Scientist: The target is an integrase from Ruegeria, possibly just one domain of it: MTEHHETSAHYKRVLFTLGRYRVAVCKDDLQWLFQQRVTVRTCAGARWRNLGYCTTRNALLRFQHRFLGVSSPELAALPDTFKAGGWN

The starting antibody Fv, numbered sequentially along each chain, is: VH: EVQLVESGGDLVKPGGSLKLSCAASGFTFSSYNMSWVRQTPDKRLEWVATIEYYGNYKYYPDSVKGRFTISRDNAKNTLYLQMSSLKSEDSAMYYCARNDRPYTFVPAYWGQGTLVTVSA VL: DIVMTQSPSSLTVTAGEKVTMSCTSSQSLLFSYRNKNFLTWYQQKPGQPPKVLIYWASTRYSGVPDRFTGSGSGTDFTLTISSVQAEDLAVYYCQNFKSWLFTFGGGTKLELK

All structures and binding effects here are model predictions, so experiments might show something different.

In CDR-L1, VL Arg34 lies against target Gly86, and their backbones share a hydrogen bond. Could Arg34 to Leu boost binding?

Colleague: Yes, predicted binding rises greatly, and this design becomes the template. Leu34 meets target Ala77. VL Tyr33 leaves target Pro79 to touch Val25 and hydrogen-bond with Trp32, while VL Ser32 bonds to target Trp87. A nonpolar side chain probably helps the loop settle into this hydrophobic patch.

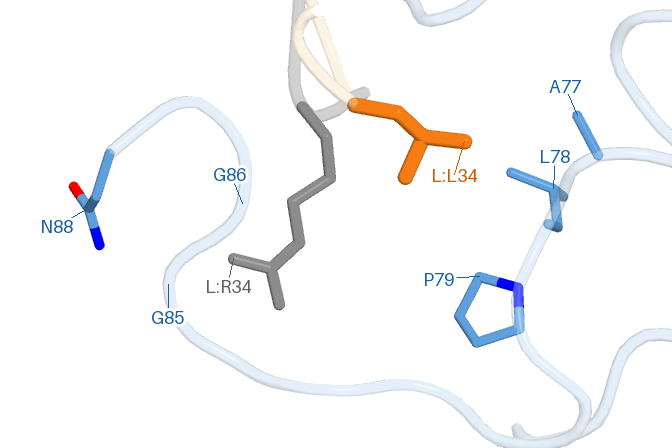
VL Arg34 to Leu, with the old side chain gray, the new one orange, and target residues including Ala77 and Gly86 blue. Throughout, dashed lines are the polar contacts of just the one model drawn; some don't hold up in repeat predictions, and the text doesn't count them.

Scientist: VL Ser32 has that bond to Trp87, and VL Trp100 covers target Val70, Ser71 and Ser72. Are Ser32 to Trp and Trp100 to Phe tolerated together?

Colleague: No, predicted affinity falls. Phe100 covers the same stretch, and VL Trp32 touches target Val14, Leu15 and Trp87 without the hydrogen bond. Either the lost bond or the smaller ring at 100 could be responsible.

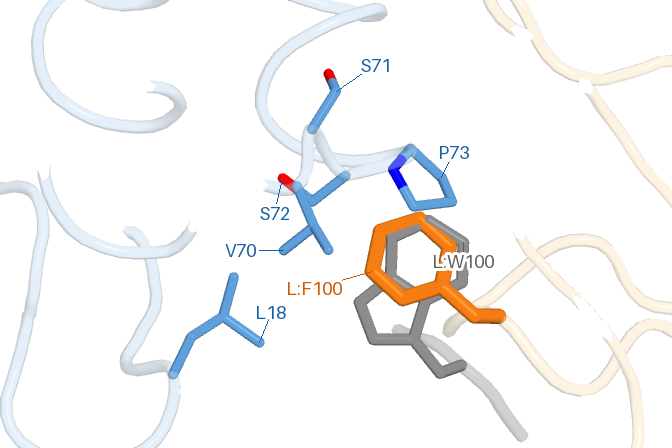
VL Trp100 to Phe beside target Leu18 and Val70 through Pro73.

Scientist: VH Phe105 in CDR-H3 rests on target Ser71, Ser72 and Pro73, while VL Lys98 in CDR-L3 grazes target Glu74. Which way does binding move with Phe105 to Asp plus Lys98 to Tyr?

Colleague: Downward, in the prediction. Tyr98 lies against Glu74, but Asp105 only brushes target Ala76, and hydrogen bonds to target Ser71 and Trp87 disappear. A carboxylate may suit that uncharged surface poorly, though neither substitution is isolated.

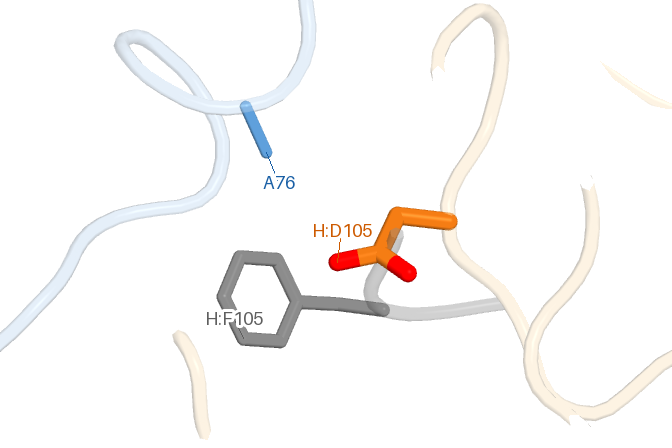
VH Phe105 to Asp near target Ala76, with the old binder laid onto the new pose.

Scientist: VH Tyr103 has no consistent target contact. Could Tyr103 to His strengthen binding, together with VL Lys98 to Arg at the edge of target Glu74?

Colleague: Yes, predicted binding improves, and both join the template. Arg98 forms a salt bridge with Glu74, and His103 lightly touches target Arg57 and Ala76, although VH Phe105 loses some packing. Arginine's reach toward the acid is a plausible reason, but histidine may contribute.

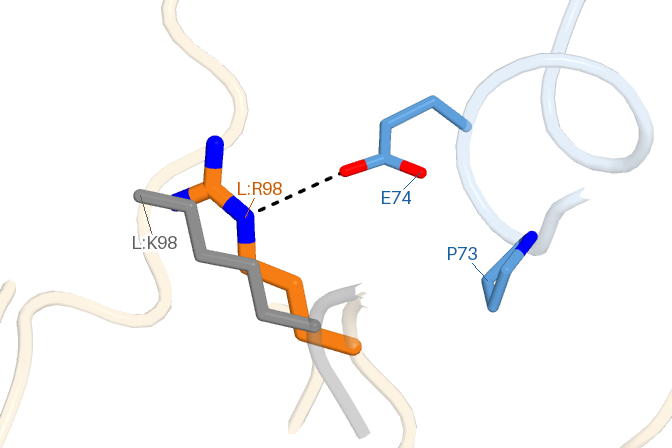
VL Lys98 to Arg beside target Pro73 and Glu74.

Scientist: VH Tyr59 in CDR-H2 contacts target Val70 and hydrogen-bonds to the Ser71 backbone. Is Tyr59 to Val tolerated?

Colleague: Yes, with predicted affinity about unchanged, so the template keeps Tyr. Val59 hardly reaches Val70, but VH Phe105 regains target Ser72 and Pro73, which may compensate.

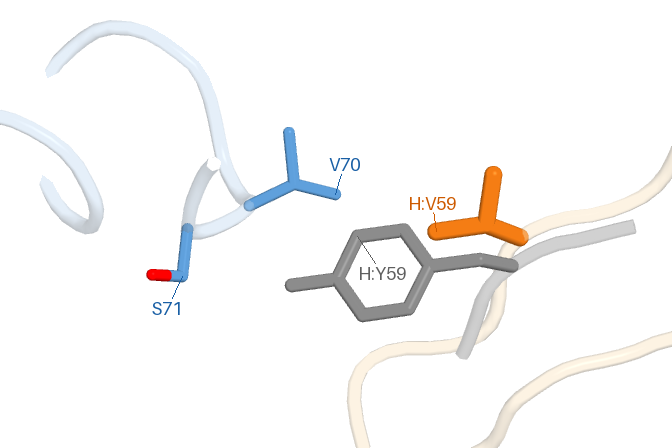
VH Tyr59 to Val beside target Val70 and Ser71.

Scientist: Nearby, VH Tyr57 leans on target His65 and Gly69. Does Tyr57 to Asn shift binding in either direction?

Colleague: No real shift is predicted, and the template stays. Asn57 hydrogen-bonds to His65, perhaps offsetting the lost ring packing. VL Trp100 gains target Val70 but loses Pro73 and a bond to the Ser71 backbone.

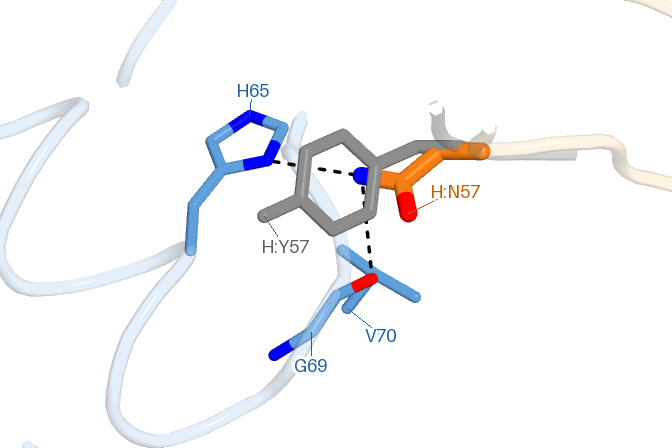
VH Tyr57 to Asn beside target His65, Gly69 and Val70.

Scientist: VL Phe31 sits among target Leu15, Phe16, Glu74, Ala77 and Leu78, and VL Leu34 touches Ala77. Could Phe31 to Tyr with Leu34 to Glu improve binding?

Colleague: No, predicted binding drops sharply. No reliable pose emerges, so the new contacts are unknown. Placing a hydroxyl or a charge against this largely nonpolar patch could be costly.

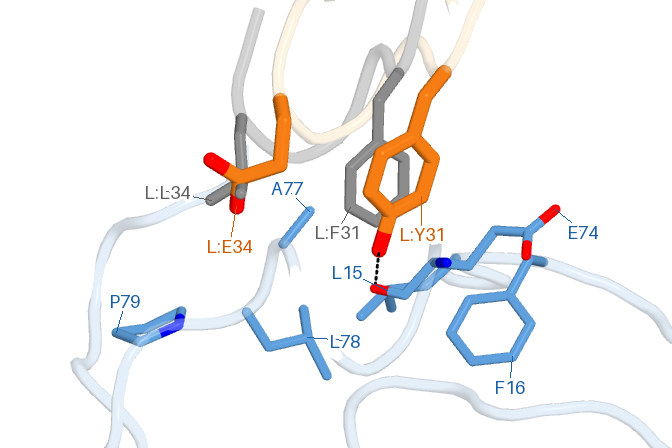
VL Phe31 to Tyr and Leu34 to Glu, with target residues including Leu15, Phe16 and Ala77.

Scientist: VL Tyr33 contacts target Leu15, Val25, Leu78, Gly86 and Trp87, hydrogen-bonds to target Trp32, and pairs backbones with Trp87. VL Phe38 covers target Pro73, Glu74 and Ala77. Does affinity survive Tyr33 to Phe plus Phe38 to Tyr?

Colleague: No, a large loss is predicted, and the binder's placement is uncertain. Position 33 loses a bonding hydroxyl, while 38 gains one that may not fit. Either could matter.

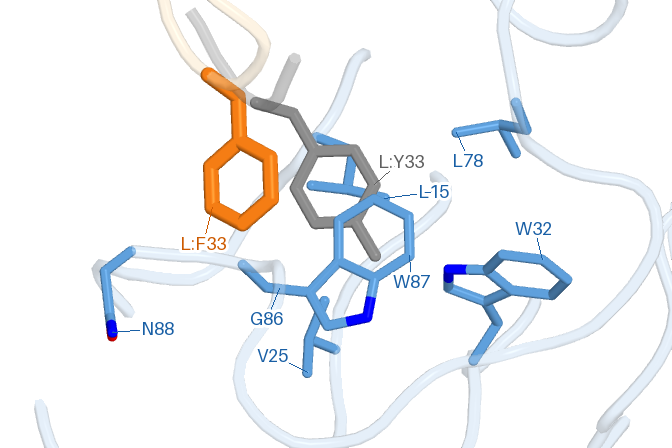
VL Tyr33 to Phe, with target residues including Val25, Trp32 and Trp87.

Scientist: Where does binding go with VL Phe31 to Leu alone, in that pocket around target Leu15, Phe16 and Leu78?

Colleague: Steeply downward, by prediction. Leu31 retains only target Glu74, and VL Tyr33 loses its backbone bond to target Trp87. Hydrophobicity alone seems insufficient without the phenyl ring's size and shape.

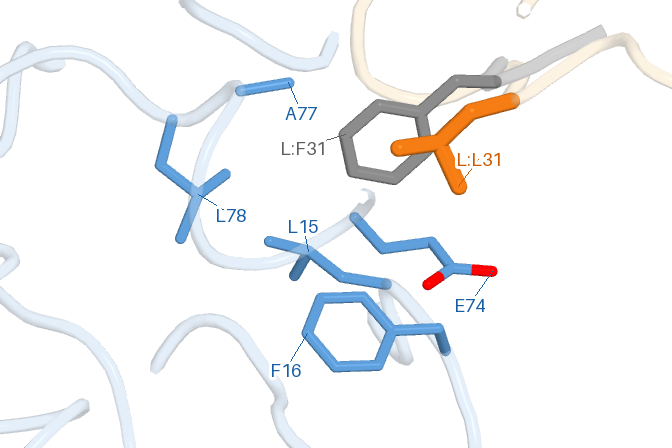
VL Phe31 to Leu, with target Leu15, Phe16, Glu74, Ala77 and Leu78.

Scientist: VH Tyr57 still lies on target His65 and Gly69, and VL Phe97 skims target Pro73. Could Tyr57 to Val with Phe97 to Met boost binding?

Colleague: Yes, a gain is predicted, and the template takes both. Val57 contacts target Gly69 and Val70, Met97 still only skims Pro73, and VL Trp100 loses its bond to target Ser71. Valine may fit well against Val70, but the contacts don't clearly explain the gain or assign it to either substitution.

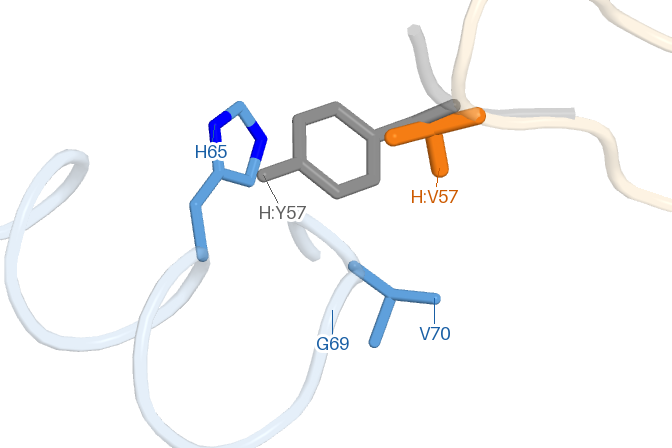
VH Tyr57 to Val beside target His65, Gly69 and Val70.

Scientist: VL Tyr33 reaches into the site formed by target Val25, Trp32, Leu78 and Trp87. Is Tyr33 to Thr tolerated?

Colleague: No, computed affinity falls a long way. Thr33 touches only target Leu15, hydrogen-bonding to its backbone. Threonine has a hydroxyl too, but is probably too short to fill the site or reach Trp32.

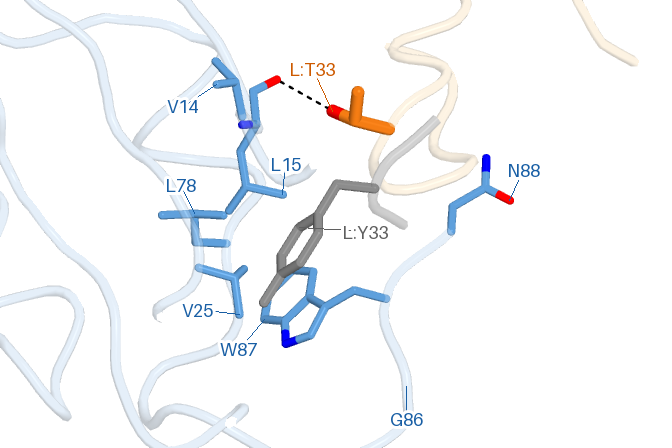
VL Tyr33 to Thr, with target residues including Leu15, Val25 and Trp87.

Scientist: VL Ser32 hydrogen-bonds to target Trp87. In which direction does Ser32 to Met move binding?

Colleague: Downward: modelled binding weakens. Met32 makes only glancing contact with Trp87, and VL Tyr33 loses its backbone bond there. As with the earlier tryptophan design, this suggests that a small polar residue suits the position.

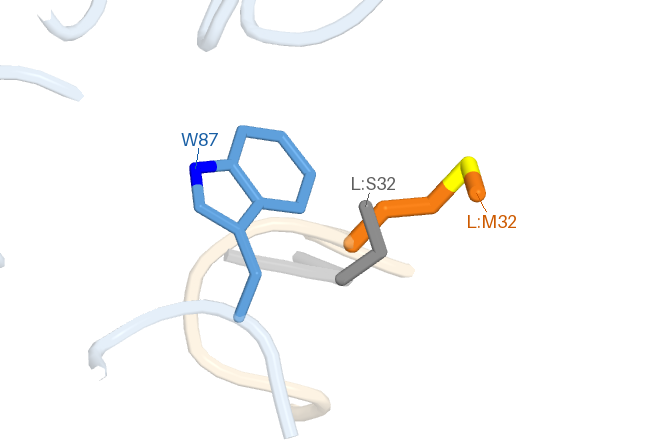
VL Ser32 to Met beside target Trp87.

Scientist: VL Phe38 lies over target Pro73, Glu74 and Ala77. Could Phe38 to Arg increase binding?

Colleague: No, binding is predicted to be far weaker, with no dependable pose. Despite the nearby acid, this helix face probably prefers a nonpolar ring.

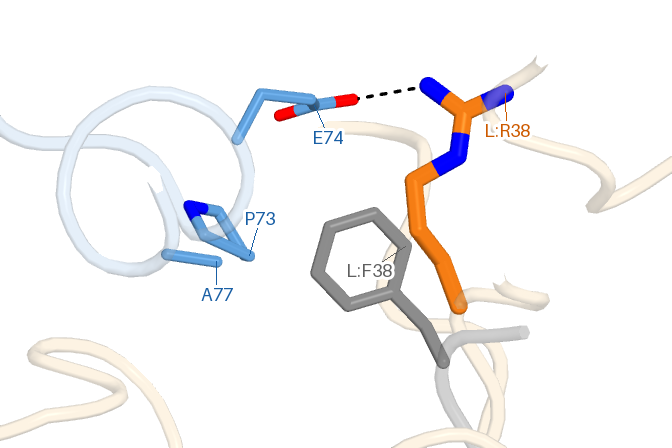
VL Phe38 to Arg, with target Pro73, Glu74 and Ala77.

Scientist: VL Phe31 and Phe38 both touch target Glu74 and Ala77. Are Phe31 to Ser and Phe38 to Leu tolerated together?

Colleague: No, expected affinity drops heavily, and the complex cannot be placed with confidence. Removing both rings presumably leaves too little packing against the helix.

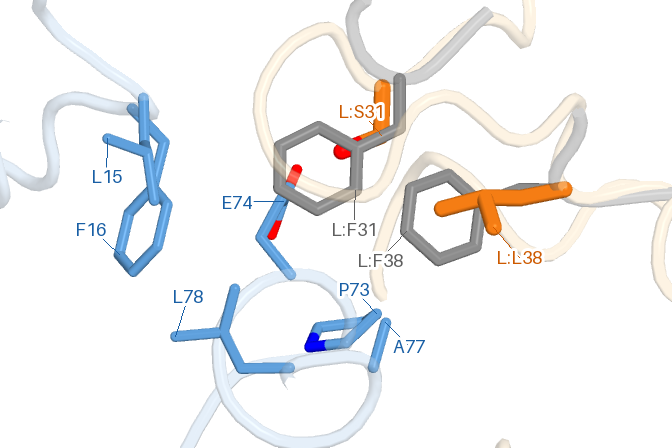
VL Phe31 to Ser and Phe38 to Leu laid onto the earlier design's pose, with target residues including Phe16, Pro73 and Ala77.

Scientist: VH Glu52 in CDR-H2 hydrogen-bonds to target His65. Which way does Glu52 to Leu take binding?

Colleague: Downward, according to the prediction. Leu52 finds no stable partner, and VH Phe105 loses target Ser71, although VH Val57 picks up His65. Leucine's inability to make the hydrogen bond is the likely cost.

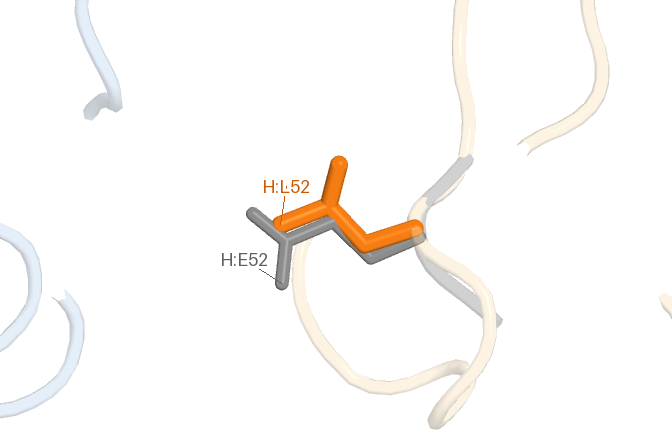
VH Glu52 to Leu, with the old binder laid onto the new pose and no target residue close enough to draw.

Scientist: VH Tyr59 engages target Val70 and the Ser71 backbone, and VH Phe105 now spans target Ser71 through Pro73 and Ala76. Could Tyr59 to Phe with Phe105 to Arg enhance binding?

Colleague: No, predicted binding is much reduced. Phe59 just grazes Ser71, Arg105 keeps only Ala76, and bonds to target His65 and the Trp87 backbone vanish. Since valine at 59 is tolerated in an earlier template, I suspect Arg105, though this pair cannot prove it.

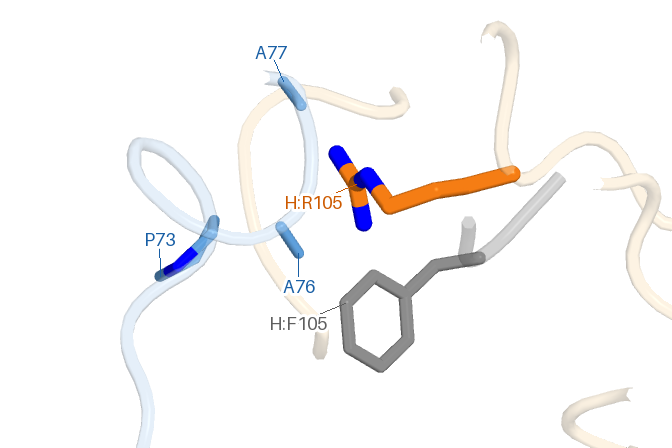
VH Phe105 to Arg near target Pro73, Ala76 and Ala77, with the old binder laid onto the new pose.

Scientist: Is VH Glu52 to Arg tolerated, where the glutamate bonds to target His65?

Colleague: No, the predicted loss is large. Arg52 loses that bond and scarcely reaches target Leu61, while VH Phe105 and VL Phe31 each shed some packing. Extra length and reversed charge may explain why it fares worse than leucine.

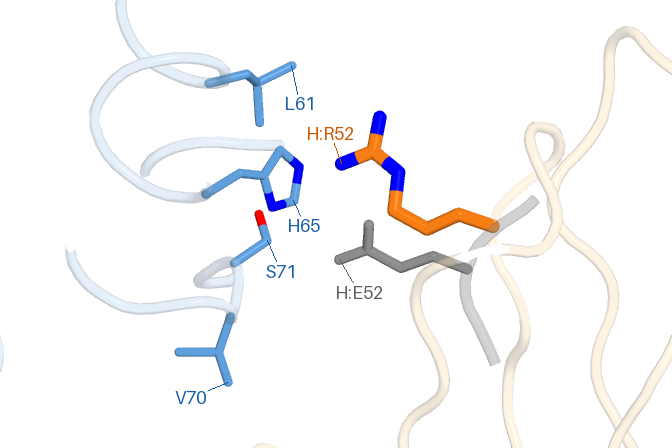
VH Glu52 to Arg, with target Leu61, His65, Val70 and Ser71.

Scientist: VL Phe31 fills the pocket by target Leu15 and Phe16, and VL Trp56 in CDR-L2 touches target Ala77. How does binding shift with Phe31 to Thr plus Trp56 to Tyr?

Colleague: Sharply downward in the prediction, with no trustworthy pose. Losing the phenyl ring could be enough, judging by Leu31, but the effect of Tyr56 is unresolved.

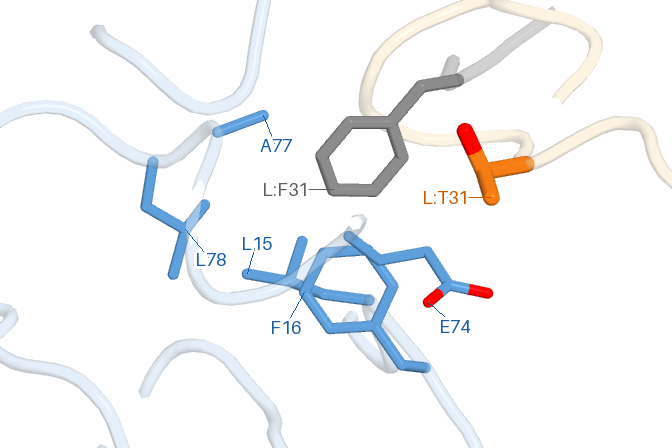
VL Phe31 to Thr, with target Leu15, Phe16, Glu74, Ala77 and Leu78.

Scientist: Which design is best overall?

Colleague: The one carrying VH Tyr57 to Val and Tyr103 to His, with VL Arg34 to Leu, Phe97 to Met and Lys98 to Arg. It has a confidently modelled interface and is predicted to bind far better than the start: VH: EVQLVESGGDLVKPGGSLKLSCAASGFTFSSYNMSWVRQTPDKRLEWVATIEYYGNVKYYPDSVKGRFTISRDNAKNTLYLQMSSLKSEDSAMYYCARNDRPHTFVPAYWGQGTLVTVSA VL: DIVMTQSPSSLTVTAGEKVTMSCTSSQSLLFSYLNKNFLTWYQQKPGQPPKVLIYWASTRYSGVPDRFTGSGSGTDFTLTISSVQAEDLAVYYCQNMRSWLFTFGGGTKLELK

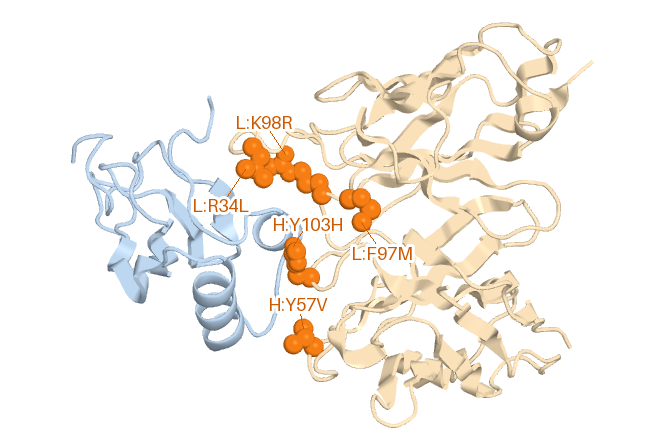
The whole final complex, with the target pale blue, the binder pale orange, and side chains that differ from the start as orange spheres.

Scientist: So what does this target want from a binder?

Colleague: The predictions favor a closely fitted, largely aromatic CDR-L1. That means VL Phe31 against target Leu15, Phe16 and Leu78, VL Tyr33 reaching target Trp32, and VL Phe38 on the helix at Pro73. Small, polar VL Ser32 and nonpolar VL Leu34 support those rings.

Around that core, they favor VH Glu52 as a hydrogen-bond partner for target His65. Paired substitutions also point, less firmly, to VL Arg98 opposite target Glu74 and a ring at VH 105. VH 57 and 59 are more forgiving and accept smaller side chains.

They argue against shrinking the CDR-L1 rings, adding bulk at VL 32, giving up the acid at VH 52, or putting charge at VL 38, and probably at VL 34 or VH 105.